# A nanobody interface on a Sporomusa HNH nuclease domain-containing protein

Starting nanobody (VHH): QVQLVESGGGLVQAGGSLRLSCAASGRTFSIIGEGWFRQAPGKEREFVAAINKNGIITYYADSVKGRFTISRDNAKNTVYLQMNSLKPEDTAVYYCAASLRPFYGDDAEEVNYWGQGTQVTVSS

Target, an HNH nuclease domain-containing protein from Sporomusa, possibly a single domain of it: MIPKTPRIKNPKLIKQIRSIGYCEYCSSRFALQVHHIKTRGAGGNDTEDNLICLCYLCHGWAHDGLIRKEELREIVNKRGRDYNVD

Backbone model:
Amino acid sequence: MIPKTPRIKNPKLIKQIRSIGYCEYCSSRFALQVHHIKTRGAGGNDTEDNLICLCYLCHGWAHDGLIRKEELREIVNKRGRDYNVD
Amino acid sequence: QVQLVESGGGLVQAGGSLRLSCAASGRTFSIIGEGWFRQAPGKEREFVAAINKNGIITYYADSVKGRFTISRDNAKNTVYLQMNSLKPEDTAVYYCAASLRPFYGDDAEEVNYWGQGTQVTVSS
Repeated sequence: MIPKTPRIKNPKLIKQIRSIGYCEYCSSRFALQVHHIKTRGAGGNDTEDNLICLCYLCHGWAHDGLIRKEELREIVNKRGRDYNVD
Repeated sequence: QVQLVESGGGLVQAGGSLRLSCAASGRTFSIIGEGWFRQAPGKEREFVAAINKNGIITYYADSVKGRFTISRDNAKNTVYLQMNSLKPEDTAVYYCAASLRPFYGDDAEEVNYWGQGTQVTVSS
């Protein structure tokens, strides 16, 4: 059995993403939490491309699959491009 | 209660362009997704394009990909459909649609609110 690579942990980045202060899917300011697109249990890292700030409703929809993982990745990828200004 | 009002329809020659607008009013904070459908005479209403509230996630019907662009201005609560390279087959009444849930356009029954429609006519 090949050992798994340990997941990257970054509590400072989690706080930073939470501080965005609004749901990155619907813009709600209510009941915000940081969501791992690839879950911790599946080996998901604490990285810019895997963490998204979501309200309670959108977090539930993401967890249940109604909001698709590729949508969440597109949102966080655009966030990264917006910070890459020359 | 959400009201949707379309504008920008009209008559245009094939190859031309039009920009449709959909202004939303009322409880617009509850809208999660918006989009456009169209209905030609004698045909069923069909999906055209969808956009989520943050303006980043978009979907298009295969028949309009590369020609139509959906966008939104959240400050104005307005969604736009830029239609380029118009064909006679694009002739239809265009309806603005809004959903209170994630919306992908593959089922019109997911739509919670409809506009009254704007006519687009593309002459050959």

All structures and binding effects described here were predicted by computation, and none was measured. Residues are numbered sequentially along each chain, without an antibody numbering scheme.

The starting nanobody engaged the target through all three CDRs. In CDR1, Ile32 rested against target Tyr25, Cys26 and Trp61. In CDR2, Lys53 and Asn54 met the target's Glu24–Ser27 loop, while Ile56, Ile57 and Tyr59 faced the helix carrying Glu71, Glu74, Ile75 and Lys78. In CDR3, Pro102 lay against target Trp61, Leu66 and Ile67, and Tyr104 reached Leu66, Arg68 and Glu71.

Each design was made from the best one so far, the baseline, and compared with it. All mutations were in the binder.

## The surface around target Tyr25 and Trp61

I32G+P102S rendered the binder far less potent in predicted binding. Ile32 and Pro102 had both covered target Trp61 and its neighbours, and the variant could not be placed reliably. Glycine and serine offer little nonpolar surface and loosen the backbone, either of which may have mattered.

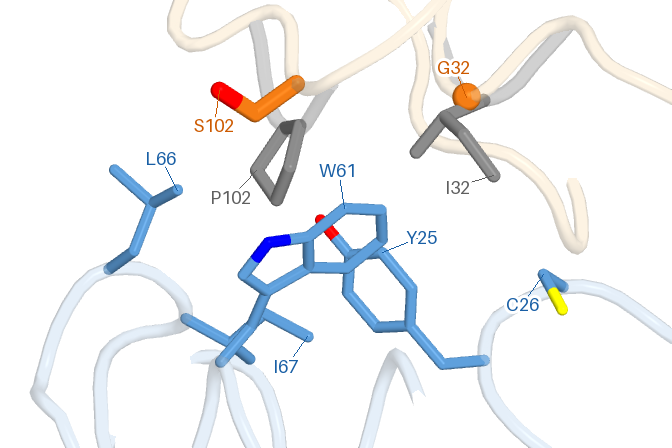
I32G+P102S laid onto the baseline pose near target Tyr25, Trp61 and Leu66, with old side chains gray, new ones orange and target residues blue. Only one of the repeated predictions is pictured each time, with dashes for its possible hydrogen bonds; the discussion ignores those that don't recur across predictions.

N52Y+R101K was examined next, and predicted binding was greatly diminished. Asn52 in CDR2 had only grazed target Tyr25 and Ile75, as Arg101 in CDR3 had Trp61 and Leu66. No dependable complex emerged. Such light contacts do not explain the loss, although a tyrosine ring may have crowded position 52.

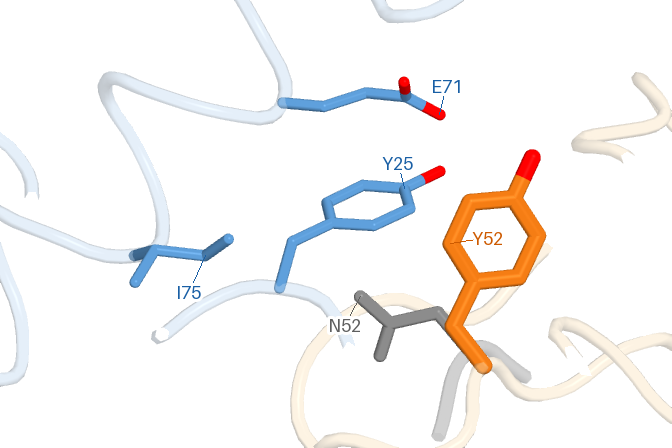
N52Y beside target Tyr25, Glu71 and Ile75.

Computed binding after I32L+N52S was much weaker. The variant had no settled orientation, despite the mildness of both changes. Leucine keeps the hydrophobicity of Ile32 but branches differently, and serine is shorter than Asn52, so the fit around target Tyr25 may depend on exact shape.

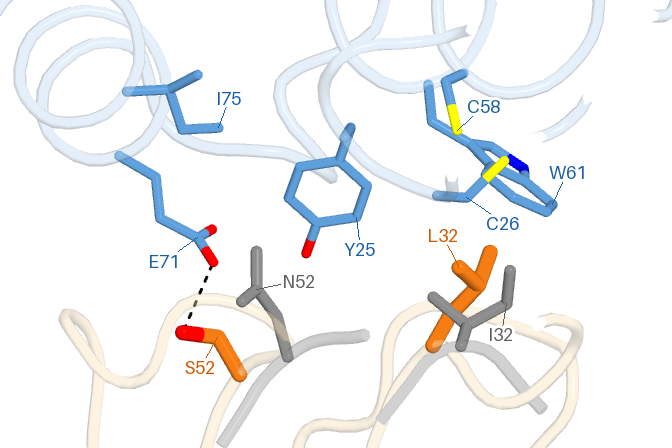
I32L+N52S with target Tyr25, Cys26, Trp61 and Ile75.

## The Glu71 helix and the neighbouring loops

I57H+Y59R was a predicted regression from the baseline. Ile57 had lain along target Glu71, Glu74 and Ile75, and Tyr59 had hydrogen-bonded to Glu71. Arginine might seem suited to this acidic surface, but the placement became uncertain, suggesting that charge could not substitute for the original fit.

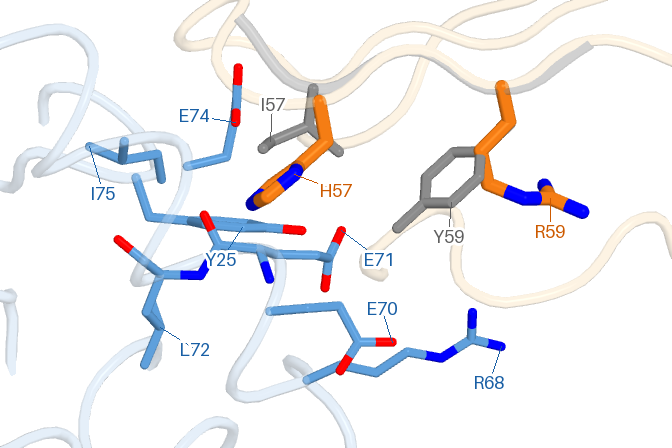
I57H+Y59R laid onto the baseline pose by target Glu71, Glu74 and Ile75.

For modelled binding, N54R+P102W was highly detrimental. Asn54 had hydrogen-bonded to the backbone of target Glu24, and Pro102 had nestled against Trp61, Leu66 and Ile67. Both replacements were much larger and may have lacked room, as no convincing arrangement was found.

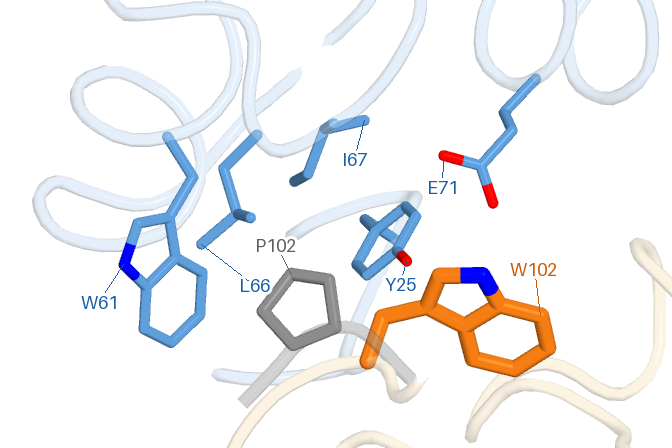
P102W laid onto the baseline pose near target Trp61, Leu66 and Ile67.

I32D+Y59G left the binder far less potent in the prediction. Aspartate put a charge where Ile32 had met target Tyr25, Cys26 and Trp61, and glycine removed the hydroxyl that bonded to Glu71. Either could account for the poorly defined complex.

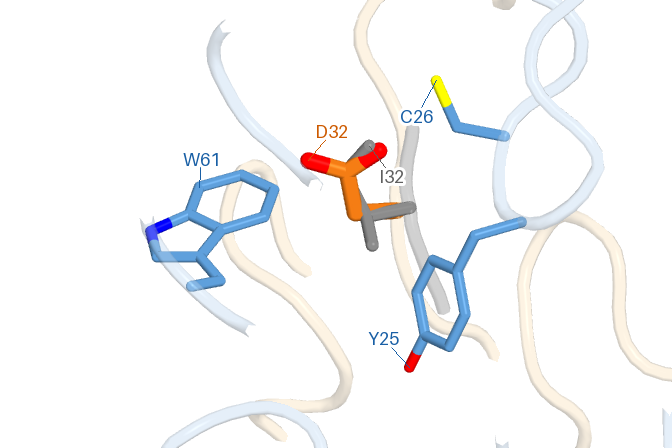
I32D laid onto the baseline pose by target Tyr25, Cys26 and Trp61.

When K53E+Y59H was examined, expected binding fell sharply. Lys53 had leaned on target Cys26, and Tyr59 had reached Glu71, but the new contacts could not be assigned. Glutamate may be unwelcome near target Glu24, and histidine may be too short to replace the tyrosine.

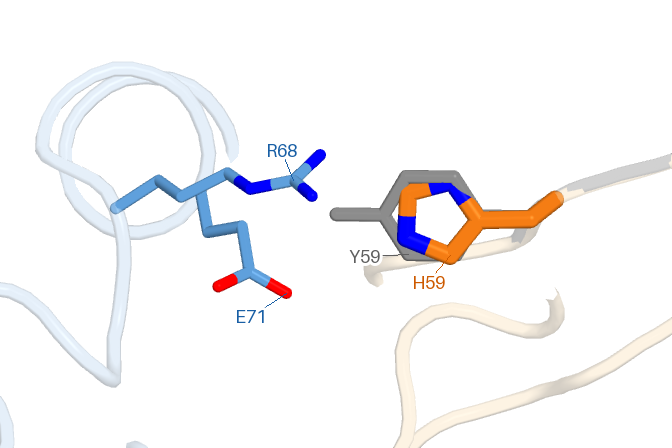
Y59H laid onto the baseline pose near target Arg68 and Glu71.

Predicted binding after N52W+I56R was much weaker, and the docking was unreliable. Tryptophan added bulk where Asn52 had skimmed target Tyr25 and Ile75. Arginine replaced the nonpolar contact of Ile56 with Glu74, Ile75 and Lys78, possibly bringing like charges together at that lysine.

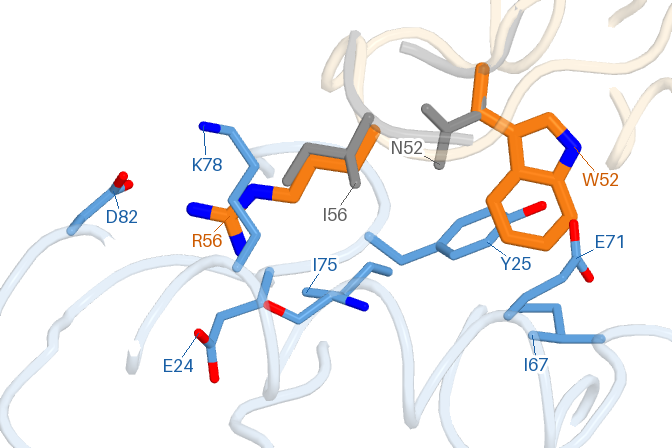
N52W+I56R laid onto the baseline pose among target Tyr25, Ile75 and Lys78.

## The Glu24–Ser27 loop and its surroundings

N54W+R101W marked a large predicted step down from the baseline. Tryptophans replaced Asn54, which had bonded to the target Glu24 backbone, and Arg101, at the fringe of Trp61 and Leu66. The complex was unresolved, perhaps because the rings obstructed a close approach.

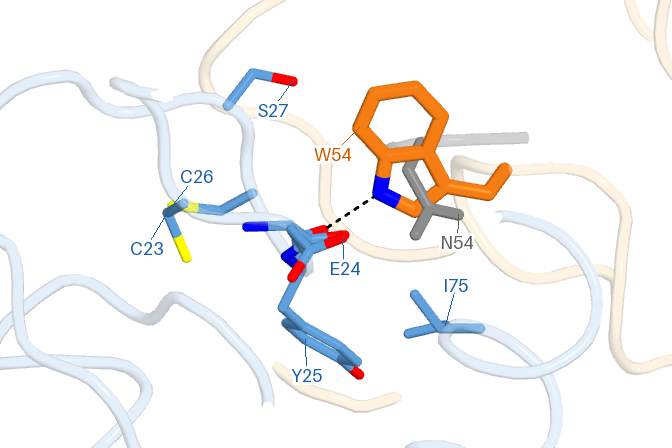
N54W beside target Glu24, Tyr25, Cys26 and Ser27.

In terms of computed binding, I32R+N54W was strongly detrimental. It set a long, charged side chain at the site facing target Tyr25, Cys26 and Trp61, and again put a large ring beside Glu24. No trustworthy model resulted, and the two effects could not be separated.

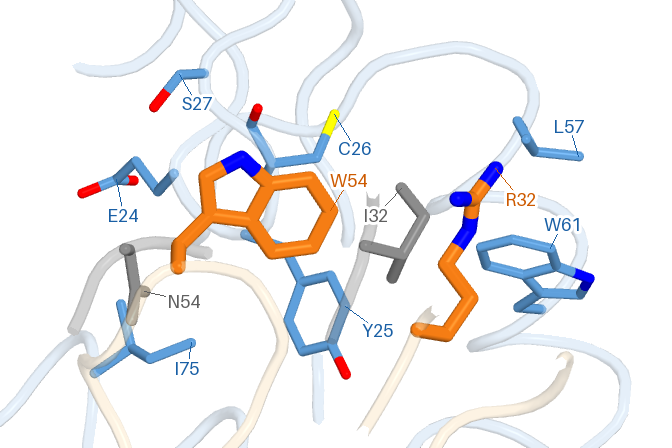
I32R+N54W with target Glu24, Tyr25, Cys26 and Trp61.

K53G+N54S made the binder more potent in predicted binding. In place of the Lys53 contact with target Cys26, the Gly53 backbone hydrogen-bonded to the Tyr25 backbone and to Ser27. Ser54 kept the bond to the Glu24 backbone, lay against Tyr25 and formed its own main-chain bond with it. Binder Asn52 now touched Tyr25 and bonded to its backbone, and framework Asn74 bonded to target Ser27. The smaller residues probably let CDR2 draw close enough to pair with the loop. This design became the baseline.

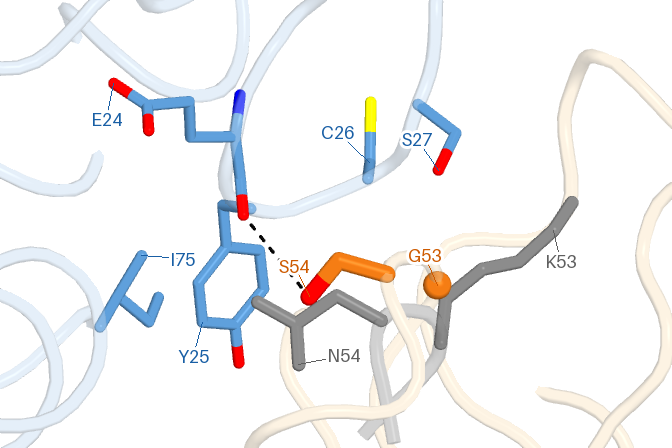
K53G+N54S against target Glu24, Tyr25, Cys26 and Ser27.

With I57L+D107N, modelled binding was enhanced. Leu57 retained the isoleucine's contacts with target Glu71, Glu74 and Ile75 and also reached Tyr25, bridging helix and loop. Position 107 in CDR3 made no lasting contact before or after. Leucine offered the more visible explanation, though removing a negative charge may also have helped. Both mutations were carried forward.

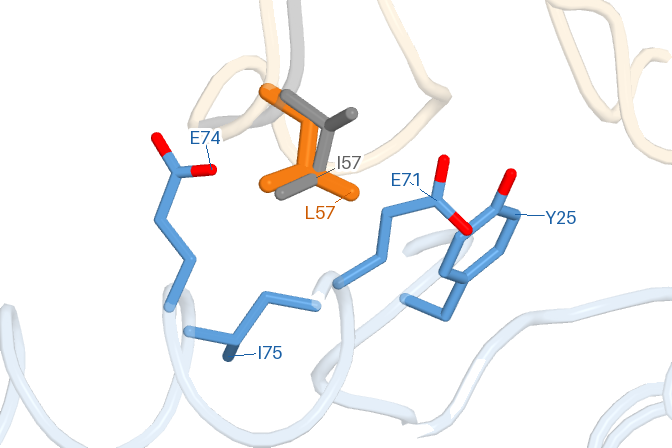
I57L between target Tyr25, Glu71, Glu74 and Ile75.

Predicted binding after S54T+Y104R was stronger. Thr54 preserved the serine's hydrogen bonds and, with its extra methyl group, extended its packing from target Tyr25 to Glu24 and Ser27. Arg104 kept the bond to the Leu66 backbone and exchanged the tyrosine's hydrogen bond and packing at Glu71 for a salt bridge. These gains apparently outweighed its contact with the like-charged target Arg68 and the loss of the bond from binder Asn74 to Ser27. The pair joined the baseline.

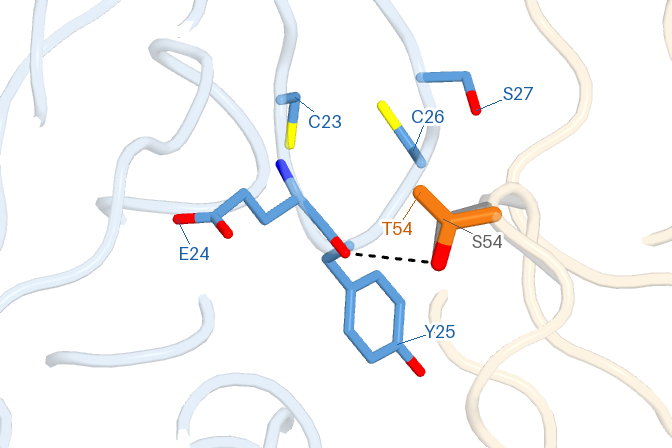
S54T with target Glu24, Tyr25 and Ser27.

## CDR2 and CDR3 from Tyr25 to Tyr83

G53A+P102N was a large predicted regression, with no well-defined complex. Gly53 had bonded through its backbone to target Tyr25 and Ser27, and even a methyl group might disturb that geometry. Asparagine also put a polar amide where Pro102 had met Tyr25, Trp61, Leu66 and Ile67.

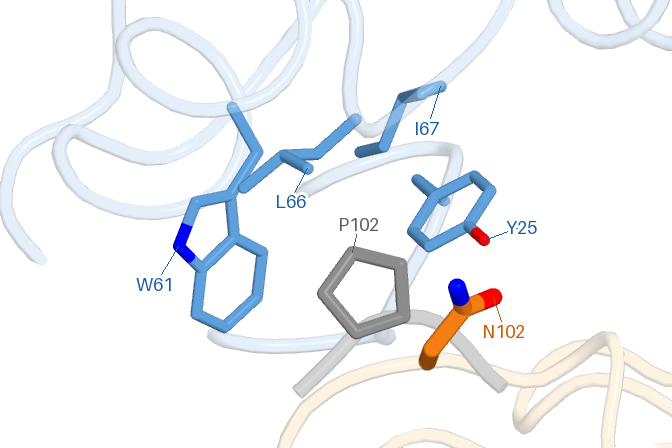
P102N near target Tyr25, Trp61, Leu66 and Ile67.

For expected binding, I56P+R104P was severely detrimental. In this baseline Ile56 touched target Ile75, Lys78 and Tyr83, while Arg104 held Leu66 and Glu71. Proline cannot donate hydrogen bonds or form a salt bridge, and it may have distorted either loop. The binder's position became indeterminate.

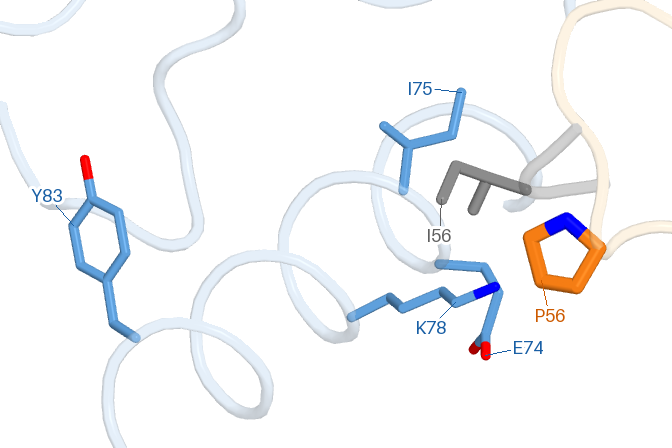
I56P beside target Ile75, Lys78 and Tyr83.

I56D+R101F rendered the binder much less potent in the model, and its placement was doubtful. Aspartate could in principle pair with target Lys78, but it gave up the nonpolar surface that Ile56 presented to Ile75 and Tyr83. Phenylalanine removed the charge of Arg101, whose faint contacts with Trp61 and Leu66 gave little clue to its role.

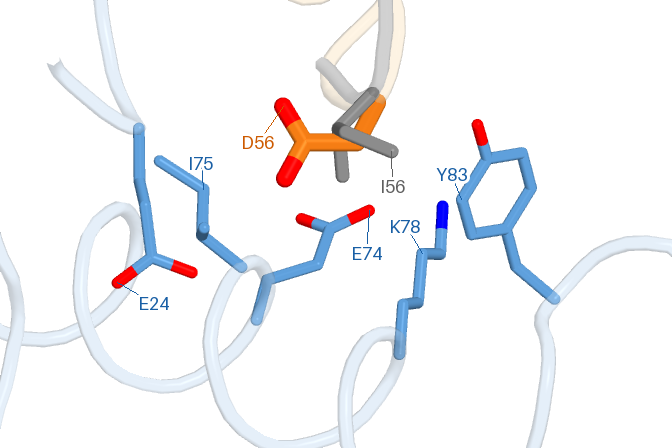
I56D laid onto the baseline pose by target Ile75, Lys78 and Tyr83.

L57F+L100W was then examined, and it diminished predicted binding. Phe57 touched the same target residues as the leucine. In CDR3, Leu100 had only brushed target Trp61, whereas Trp100 bonded to it through its backbone. However, binder Ile32 left Trp61 for target Leu57 and Cys58, and binder Phe29 met target Phe30. Gly53 lost its bond to Tyr25, and Thr54 its bond to Glu24. The added bulk seems to have shifted the binder at the expense of the CDR2 pairing.

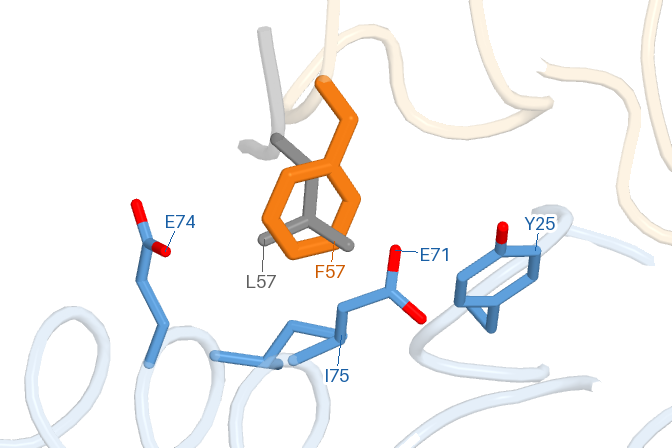
L57F with target Tyr25, Glu71, Glu74 and Ile75.

Computed binding after F103H+R104G was weaker. Phe103 had been marginally in contact with target Tyr25, and His103 gained a hydrogen bond to Glu71. Gly104, however, kept none of the arginine's contacts. The new bond probably could not make up for the lost Glu71 salt bridge and Leu66 backbone bond.

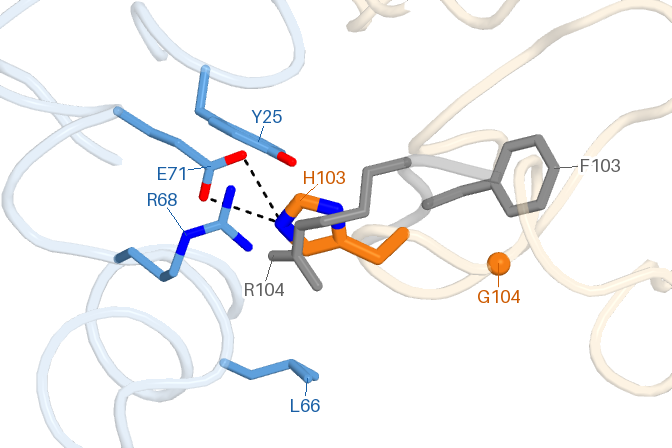
F103H+R104G near target Tyr25, Leu66, Arg68 and Glu71, with the old binder laid onto the new pose.

## The interface as a whole

The best design carried K53G+N54T+I57L+Y104R+D107N. It was predicted to bind far better than the starting nanobody, with a confidently modelled interface.

Final sequence: QVQLVESGGGLVQAGGSLRLSCAASGRTFSIIGEGWFRQAPGKEREFVAAINGTGILTYYADSVKGRFTISRDNAKNTVYLQMNSLKPEDTAVYYCAASLRPFRGDNAEEVNYWGQGTQVTVSS

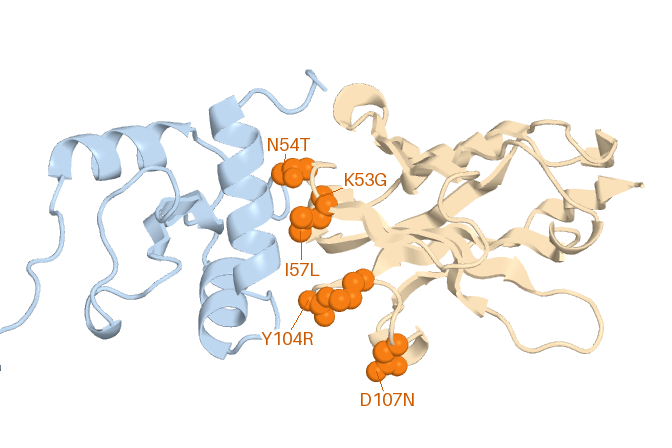
The final complex, with the target pale blue, the binder pale orange and side chains that differ from the start as orange spheres.

Because mutations were made in pairs, preferences at single positions remain inferences. The predictions favor a compact CDR2 that pairs with the backbone of the target's Glu24–Ser27 loop, using Asn52, glycine at 53, and a small hydroxyl-bearing residue at 54, threonine in the best design.

Around this pairing, they favor closely fitted nonpolar residues: Ile32 and Pro102 at target Tyr25 and Trp61, Ile56 at Ile75, Lys78 and Tyr83, and Leu57 between Tyr25 and the helix. On the polar side, binder Tyr59 and Arg104 engaged target Glu71, and binder Asp106 formed a salt bridge with target Arg68.

The predictions disfavor bulky residues at 52 and 54, charged or polar ones at 32, 56 and 102, and loss of the hydrogen-bonding side chains at 59 and 104. Even conservative changes at 32, 52, 53 and 101 appeared in designs that fared far worse, so a mild substitution or a light contact should not be assumed safe.